# A nanobody against a BrnT family toxin

## The starting design and how it sat

The starting design was a nanobody set against a BrnT family toxin from Pseudomonadota. Every structure and binding outcome described here was computed, and none was checked by experiment.

Target sequence: MKITFDPHKNARNRQKQGIDLAEIEAVFYDPYAITIEDLDHDEERFVTIGQDHLGRVVIVAYHYRGNHELRVISARTAQRHERQHDEQEAHHARTR

Starting nanobody, numbered sequentially rather than by an antibody scheme: EVQLVESGGGLVQAGGSLRLSCVASGITIDSHMLAWYRQPPGNERDWVATIIARSVYLADSVKGRFTVSRDNAKNTLYLQMNSLEPEDTATYYCWDLGGQIWGQGTLVTVSS

Modelled complex:
Amino acid sequence: MKITFDPHKNARNRQKQGIDLAEIEAVFYDPYAITIEDLDHDEERFVTIGQDHLGRVVIVAYHYRGNHELRVISARTAQRHERQHDEQEAHHARTR
Amino acid sequence: EVQLVESGGGLVQAGGSLRLSCVASGITIDSHMLAWYRQPPGNERDWVATIIARSVYLADSVKGRFTVSRDNAKNTLYLQMNSLEPEDTATYYCWDLGGQIWGQGTLVTVSS
């Protein structure tokens, strides 16, 4: 899998969200991550919600470019209700 | 634990059709990025298709001949292969990105 991003957007994402887009690959490898389509009328894009390498629940927006290339647009930490849903899924899976 | 089990492979004549199945357990497939790969004899594993949410992406070599779908009630991913050619001969694998899990593969042999 290849992850790419615009360095200018990454600088803004670090400033505004405290997240470096070069460091979110672990979100995609979270086995309990959830991927949904973000209905953007200009272009298909997706959102993946999962844990990063620091254990934060992160929401990553990206385009899929085929052949395992993900073009990351932005990333932010999950809001309280978004985290609760993700944590309930992870807890449920662990206890089974 | 996460498991993927492929089935549906076999021997088919050129021009024929097969449908491969990948049954998942331990995950819900409609929220995962899933893919089909194939490994021709003596060659590296090649990407065939990816499904993300409702979107399907196909390798150029199979566009117009292969389709991908899933049945969420059966937690199963499908690869419908039509107009098969001898060059499609390979072991076909299902792959889940999130779990980084491969199935064991199912062999497809296309005779001329």
């Amino acid at each position: 899998m290849k992850i790419t991003f615009d360095p200018h957007k990454n600088a803004r994402n670090r400033q505004k969200q405290g997240i470096d887009l070069a460091e979110i690959e672990a979100v995609f490898y979270d086995p309990y991550a959830i991927t949904i389509e973000d209905l953007d009328h200009d272009e298909e894009r997706f959102v993946t919600i999962g844990q990063d390498h620091l254990g934060r629940v992160v929401i990553v927006a990206y385009h899929y470019r085929g052949n395992h290339e993900l073009r990351v647009i932005s990333a932010r930490t999950a809001q309280r209700h978004e985290r609760q849903h993700d944590e309930q899924e992870a807890h449920h899976a662990r206890t089974r | 634990e996460v498991q993927l089990v492929e089935s549906g492979g076999g021997l088919v004549q050129a021009g024929g059709s097969l449908r491969l199945s990948c049954v998942a357990s331990g995950i819900t497939i409609d929220s995962h990025m899933l893919a089909w790969y194939r490994q021709p004899p003596g060659n590296e594993r090649d990407w065939v298709a990816t499904i993300i949410a409702r979107s399907v992406y196909l390798a150029d070599s199979v566009k117009g001949r292969f389709t991908v779908s899933r049945d969420n009630a059966k937690n199963t991913l499908y690869l419908q292969m039509n107009s098969l050619e001898p060059e499609d001969t390979a072991t076909y694998y299902c792959w889940d990105l999130g779990g980084q899990i491969w199935g064991q593969g199912t062999l497809v042999t296309v005779s001329s």

The nanobody lay across the target's strands and the edge of a helix. In CDR1, Ser31 paired its backbone with target Thr35. In CDR2, Ile52 and Tyr57 rested on target Phe46 and Tyr64, while Ser55 and Tyr57 hydrogen-bonded to target Glu44. CDR3 reached the target's helical Tyr29, and the framework met the loop around target His68.

Each candidate was built from, and compared with, the best design up to that point, which we call the reference.

## CDR1 and CDR3

We began with Met33Ile+Gly98His. The nanobody's Met33 had leaned on target Tyr62 and Tyr64, while Gly98 only grazed the target from Phe28 to Pro31. The pair was predicted to boost binding greatly, and the candidate became the reference. Ile33 now sat against target Thr35. His98 nestled against target Phe28 and Ala33, hydrogen-bonding to the Phe28 backbone and to Thr35. A ring that can both pack and form hydrogen bonds plausibly filled space that glycine had left empty, although the two substitutions must share the credit.

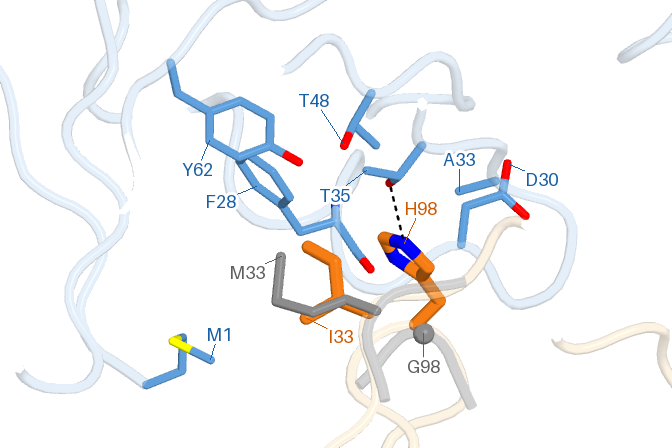
Met33Ile+Gly98His near target Phe28, Ala33, Thr35 and Tyr62, with old side chains in gray, new ones in orange and target residues in blue. Only one of the repeated predictions is pictured each time, with dashes for its possible hydrogen bonds; the description keeps to bonds found in a majority of the models.

## The tip of CDR2

Arg54Ala replaced an arginine that formed a salt bridge with target Glu37. Predicted affinity was much lower. Alanine made no lasting contact, the nanobody shifted, and framework Tyr37 lost its hold on target His68. The effect thus seemed to spread well beyond the substituted residue.

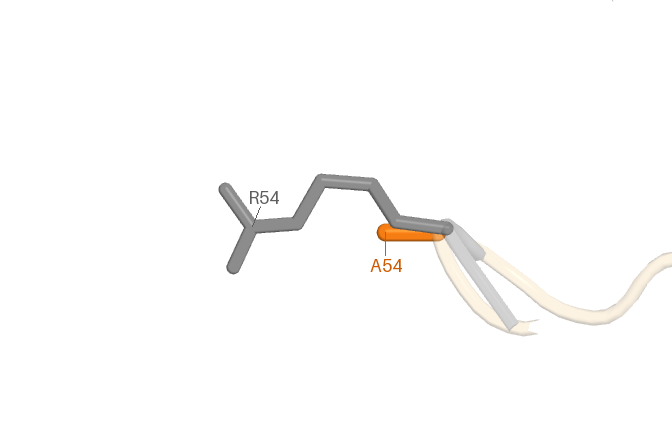
Arg54Ala, with the old binder laid onto the new pose and no target residue near enough to draw.

Arg54Gln put a long, neutral amide in place of that same partner of Glu37. This was predicted to be severely damaging. No reliable binding arrangement emerged, so there were no new contacts to interpret.

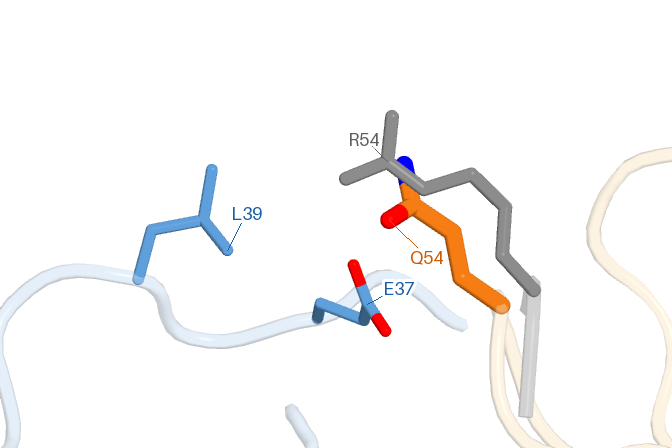
Arg54Gln laid onto the earlier design's pose, beside target Glu37 and Leu39.

Arg54Gly removed the salt-bridging side chain altogether. Predicted affinity decreased steeply, and the nanobody's placement was again uncertain. Glycine may have loosened the turn, though we could not see that directly. The reference kept its arginine.

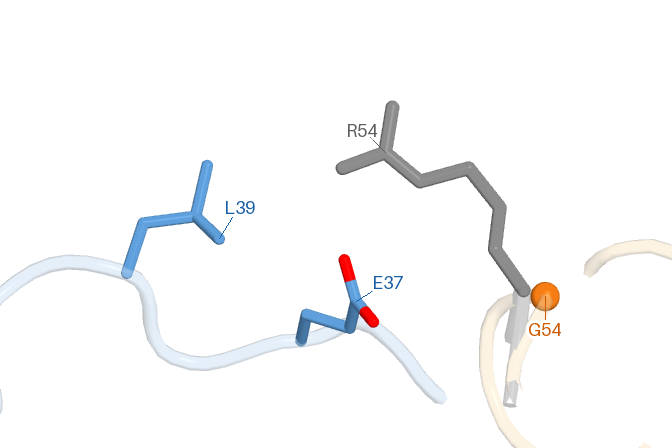
Arg54Gly laid onto the earlier design's pose, with target Glu37 and Leu39.

## Along the target's strands and helix

His98Leu took us back to CDR3, where the histidine touched target Phe28 and Ala33 and made hydrogen bonds to the Phe28 backbone and Thr35. The substitution was expected to reduce affinity sharply. The complex could not be modelled with confidence. Leucine offers comparable bulk but no side-chain hydrogen bonds, which suggested that filling the space was not enough.

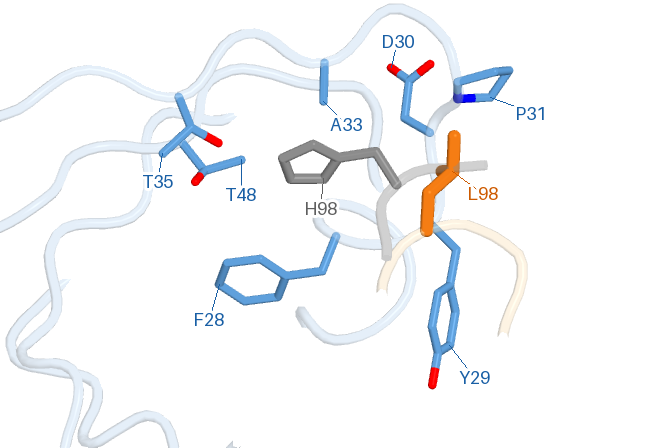
His98Leu among target residues including Phe28, Ala33 and Thr35.

Next came Ile33Leu+Gly99Val. Ile33 had rested on target Thr35, and Gly99 had just brushed target Pro31. Predicted affinity was lower. Leu33 reached target Met1 and Leu70 instead, and Val99 pressed on Pro31. Meanwhile His98 lost its packing on Phe28 and its hydrogen bond to Thr35, and Ala53 left target Phe46. The new hydrophobic contacts may have come at the price of a well-seated histidine, but we could not tell which substitution was responsible.

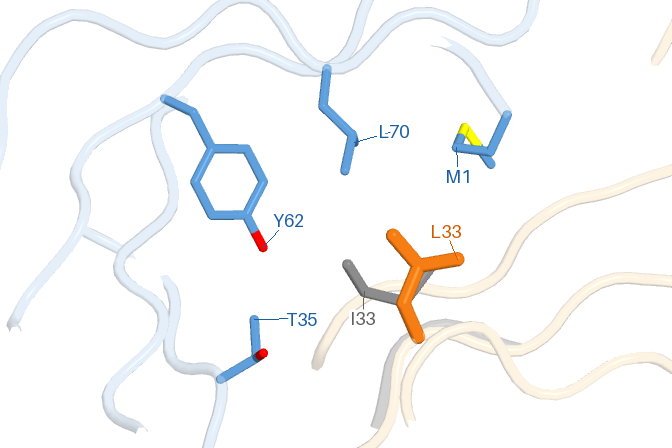
The Ile33Leu substitution, with target Met1, Thr35, Tyr62 and Leu70.

Ile52Trp enlarged the CDR2 residue that lay against target Phe46 and Tyr64. It was predicted to diminish binding drastically. No dependable pose was found, perhaps because the indole was too large to fit against those aromatic rings.

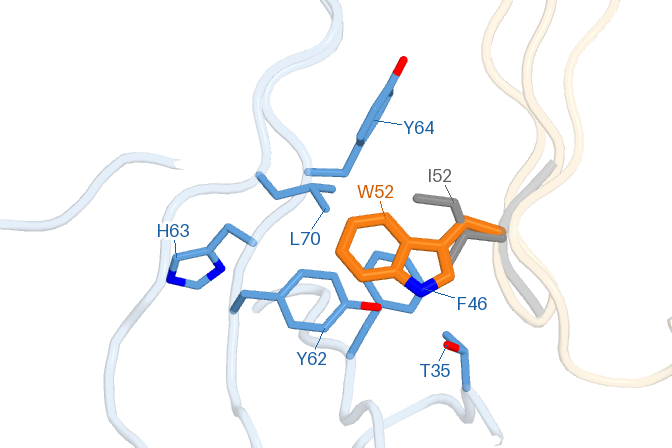
Ile52Trp laid onto the earlier design's pose, near target Phe46, Tyr62 and Tyr64.

Ser31Asn altered the CDR1 residue that touched target Ile34 and paired with the Thr35 backbone. Predicted affinity increased, and this candidate took over as the reference. Asn31 kept those same contacts, as one might expect of a pairing made through the main chain. Farther away, framework Tyr37 gained a hydrogen bond to target Asn67, and Trp47 moved from target His68 to Gly66 and Asn67. A subtle reseating may have helped, since the local contacts did not explain the gain.

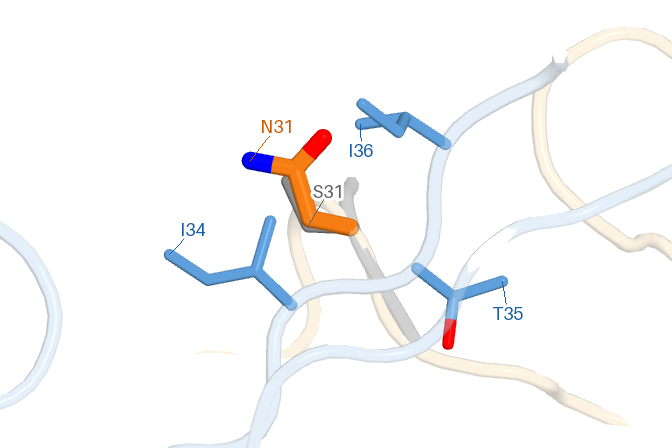
Ser31Asn alongside target Ile34, Thr35 and Ile36.

With Ile52Pro we returned to the side chain resting on target Phe46 and Tyr64. The change was expected to reduce affinity. Proline still touched both rings, and Ser55 gained a hydrogen bond to target Glu37 while Ile33 reached target Phe28. However, Thr50 lost its hydrogen bond to target Tyr64, and Tyr37 lost contacts with target Asn67 and His68. Proline constrains the backbone, so it may have displaced its neighbours while preserving its own packing.

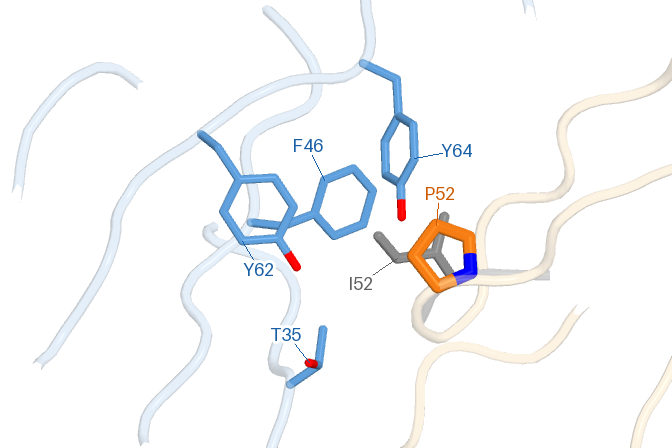
Ile52Pro with target Thr35, Phe46, Tyr62 and Tyr64.

Gly99Asn+Gln100Met changed adjacent CDR3 residues, the glycine skimming target Pro31 and the glutamine lying on target Tyr29. Together they were predicted to be highly damaging. Asn99 packed against Pro31 and Met100 stayed on Tyr29, but the His98 hydrogen bond to Thr35 and the Arg54 salt bridge both disappeared. Both candidates with a side chain at position 99 had now lost that histidine bond. Glycine may help shape the loop, although it was never replaced alone.

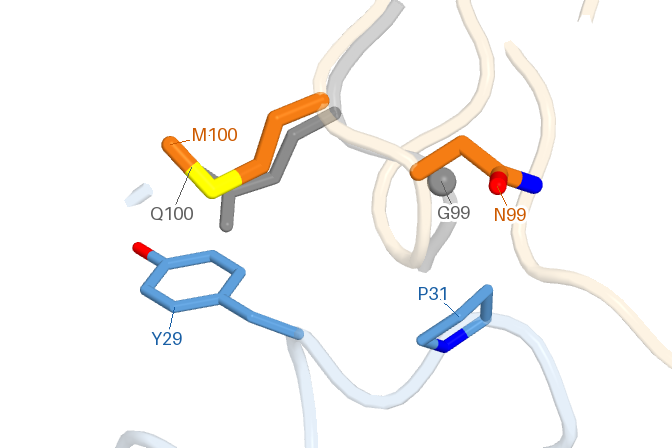
Gly99Asn+Gln100Met next to target Tyr29 and Pro31.

Tyr57Ile+His98Trp involved both CDR2 and CDR3. Tyr57 had hydrogen-bonded to target Glu44 and lain against Phe46 and Tyr64, while His98 had engaged target Phe28, Ala33 and Thr35. Predicted affinity fell a long way. The nanobody found no convincing position on the target. Isoleucine lacks the tyrosine hydroxyl and tryptophan is much bulkier than histidine, so either or both could have been the cause.

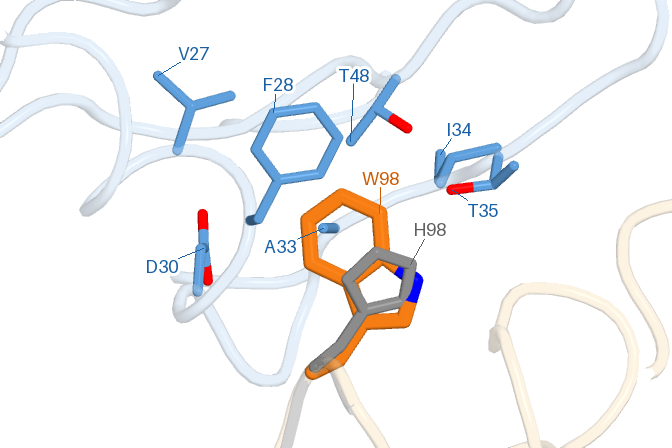
The His98Trp substitution laid onto the earlier design's pose, near target Phe28, Ala33 and Thr35.

His32Leu replaced a CDR1 histidine that hydrogen-bonded to the backbone of target Pro31. It was predicted to diminish binding. Leucine made no persistent contact, and Ala53 came away from target Ile36. A new backbone hydrogen bond between nanobody Thr28 and target Ala93 apparently did not compensate. An exposed stretch of target backbone probably suits a polar partner better than a hydrocarbon.

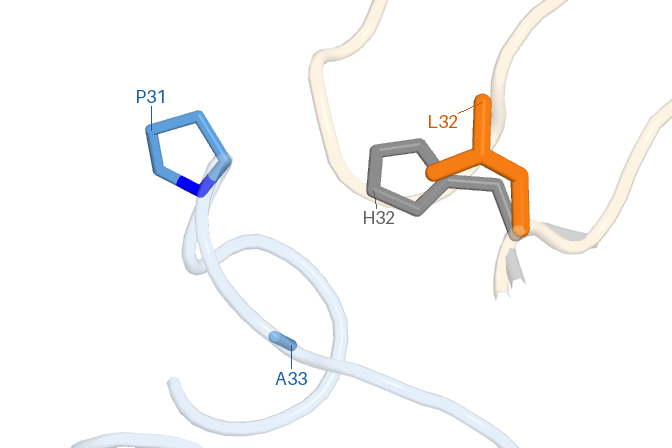
His32Leu beside target Pro31 and Ala33.

## CDR2 and its surroundings

Arg54Asn revisited the salt bridge to target Glu37, now in the design carrying Asn31. The substitution was predicted to be tolerated, with affinity about the same, and the reference stayed as it was. Asn54 had no stable target contact, and Trp47 lost touch with target Gly66. So the salt bridge was dispensable here, and lost charge alone could hardly account for the alanine, glutamine and glycine results. Asparagine may suit the turn's shape, or the newer reference may have been more forgiving; the contacts did not settle this.

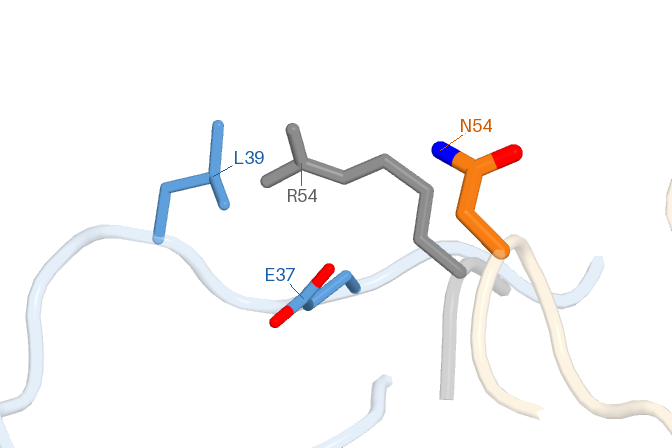
Arg54Asn with target Glu37 and Leu39.

Thr50Trp put a large aromatic residue where threonine had touched and hydrogen-bonded to target Tyr64. It was expected to enhance affinity, and the candidate became the reference. Trp50 packed against target Met1 and Tyr64 and hydrogen-bonded to His68. Framework Trp47 regained His68, while Tyr37 gave up its contacts with Asn67 and His68. The indole probably had room here to cover more hydrophobic surface while still offering a hydrogen-bond donor.

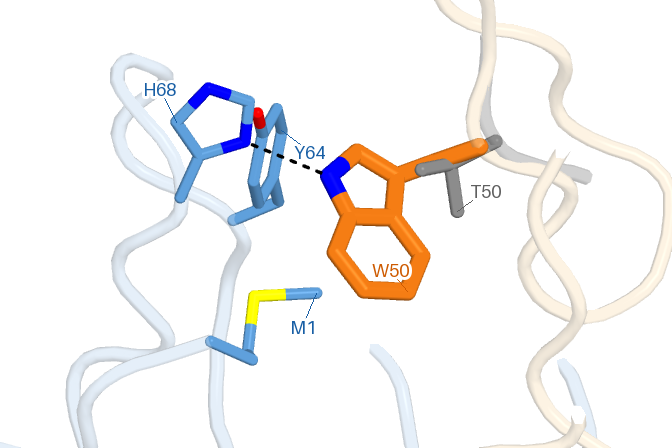
Thr50Trp among target Met1, Tyr64 and His68.

Ser55Asp changed a serine that by now hydrogen-bonded to target Glu37 and Glu44 and touched Phe46. Predicted affinity was far lower. No trustworthy complex was obtained. The likely reason was electrostatic, since a hydroxyl able to donate to the glutamates had become a carboxylate that would repel them.

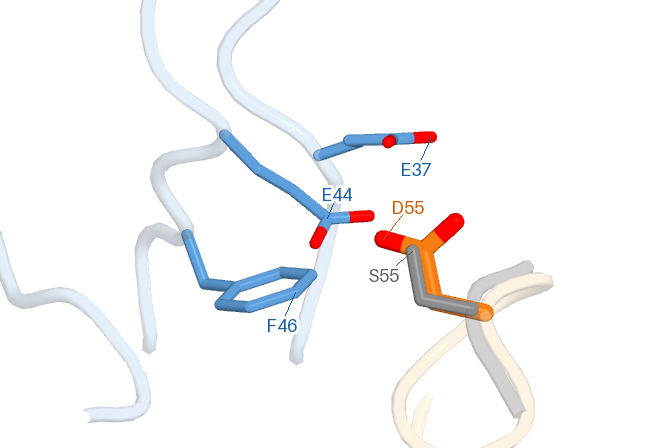
Ser55Asp laid onto the earlier design's pose, near target Glu37, Glu44 and Phe46.

His98Gln substituted a flexible amide for the ring that sat on target Phe28 and Ala33 and bonded to the Phe28 backbone and Thr35. This was predicted to diminish binding severely. The nanobody moved, leaving Gln98 only loosely near target Ile36 and Asp38. His32 lost a hydrogen bond to the target Ala33 backbone, and Ala53 lost contact with target Glu37. Taken with the leucine result, this suggested that the site needed histidine's compact, flat shape and its polarity together.

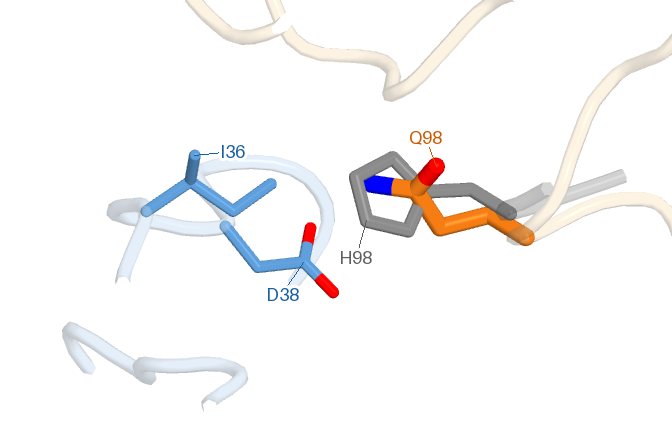
His98Gln, with the old binder laid onto the new pose, near target Ile36 and Asp38.

## The whole interface

The best design overall carried Ser31Asn+Met33Ile+Thr50Trp+Gly98His. Its interface was modelled with confidence, and its predicted affinity was much higher than that of the starting nanobody.

Final sequence: EVQLVESGGGLVQAGGSLRLSCVASGITIDNHILAWYRQPPGNERDWVAWIIARSVYLADSVKGRFTVSRDNAKNTLYLQMNSLEPEDTATYYCWDLHGQIWGQGTLVTVSS

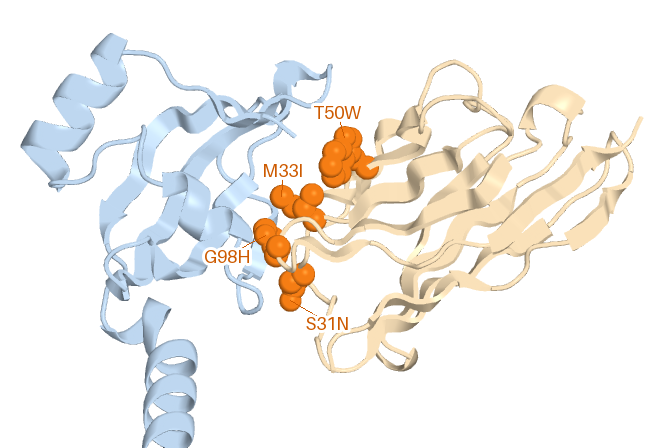
The final complex, with the target in pale blue, the nanobody in pale orange and the side chains that differ from the start as orange spheres.

## What this target wants from a binder

The predictions favored histidine at nanobody position 98, packed against target Phe28 and Ala33 and hydrogen-bonded to the Phe28 backbone and Thr35. Along the neighbouring target strand, they favored Asn31 with its backbone pairing, a polar His32 facing the target backbone, and Ile33 on Thr35, though that isoleucine was never tested alone.

On the aromatic patch of target Phe46 and Tyr64, the preferred arrangement was a medium-sized hydrophobic Ile52 flanked by Tyr57 and Trp50, with the tryptophan reaching target Met1 and His68. The acidic pair of target Glu37 and Glu44 was best met by hydroxyl donors at positions 55 and 57. Position 54 accepted arginine or, in the one design tested, asparagine.

The predictions argued against a negative charge at 55, tryptophan or proline at 52, leucine at 32, leucine or glutamine at 98, and alanine, glutamine or glycine at 54. More tentatively, they favored leaving Gly99 small, since added packing beside His98 coincided with the loss of its hydrogen bond to target Thr35.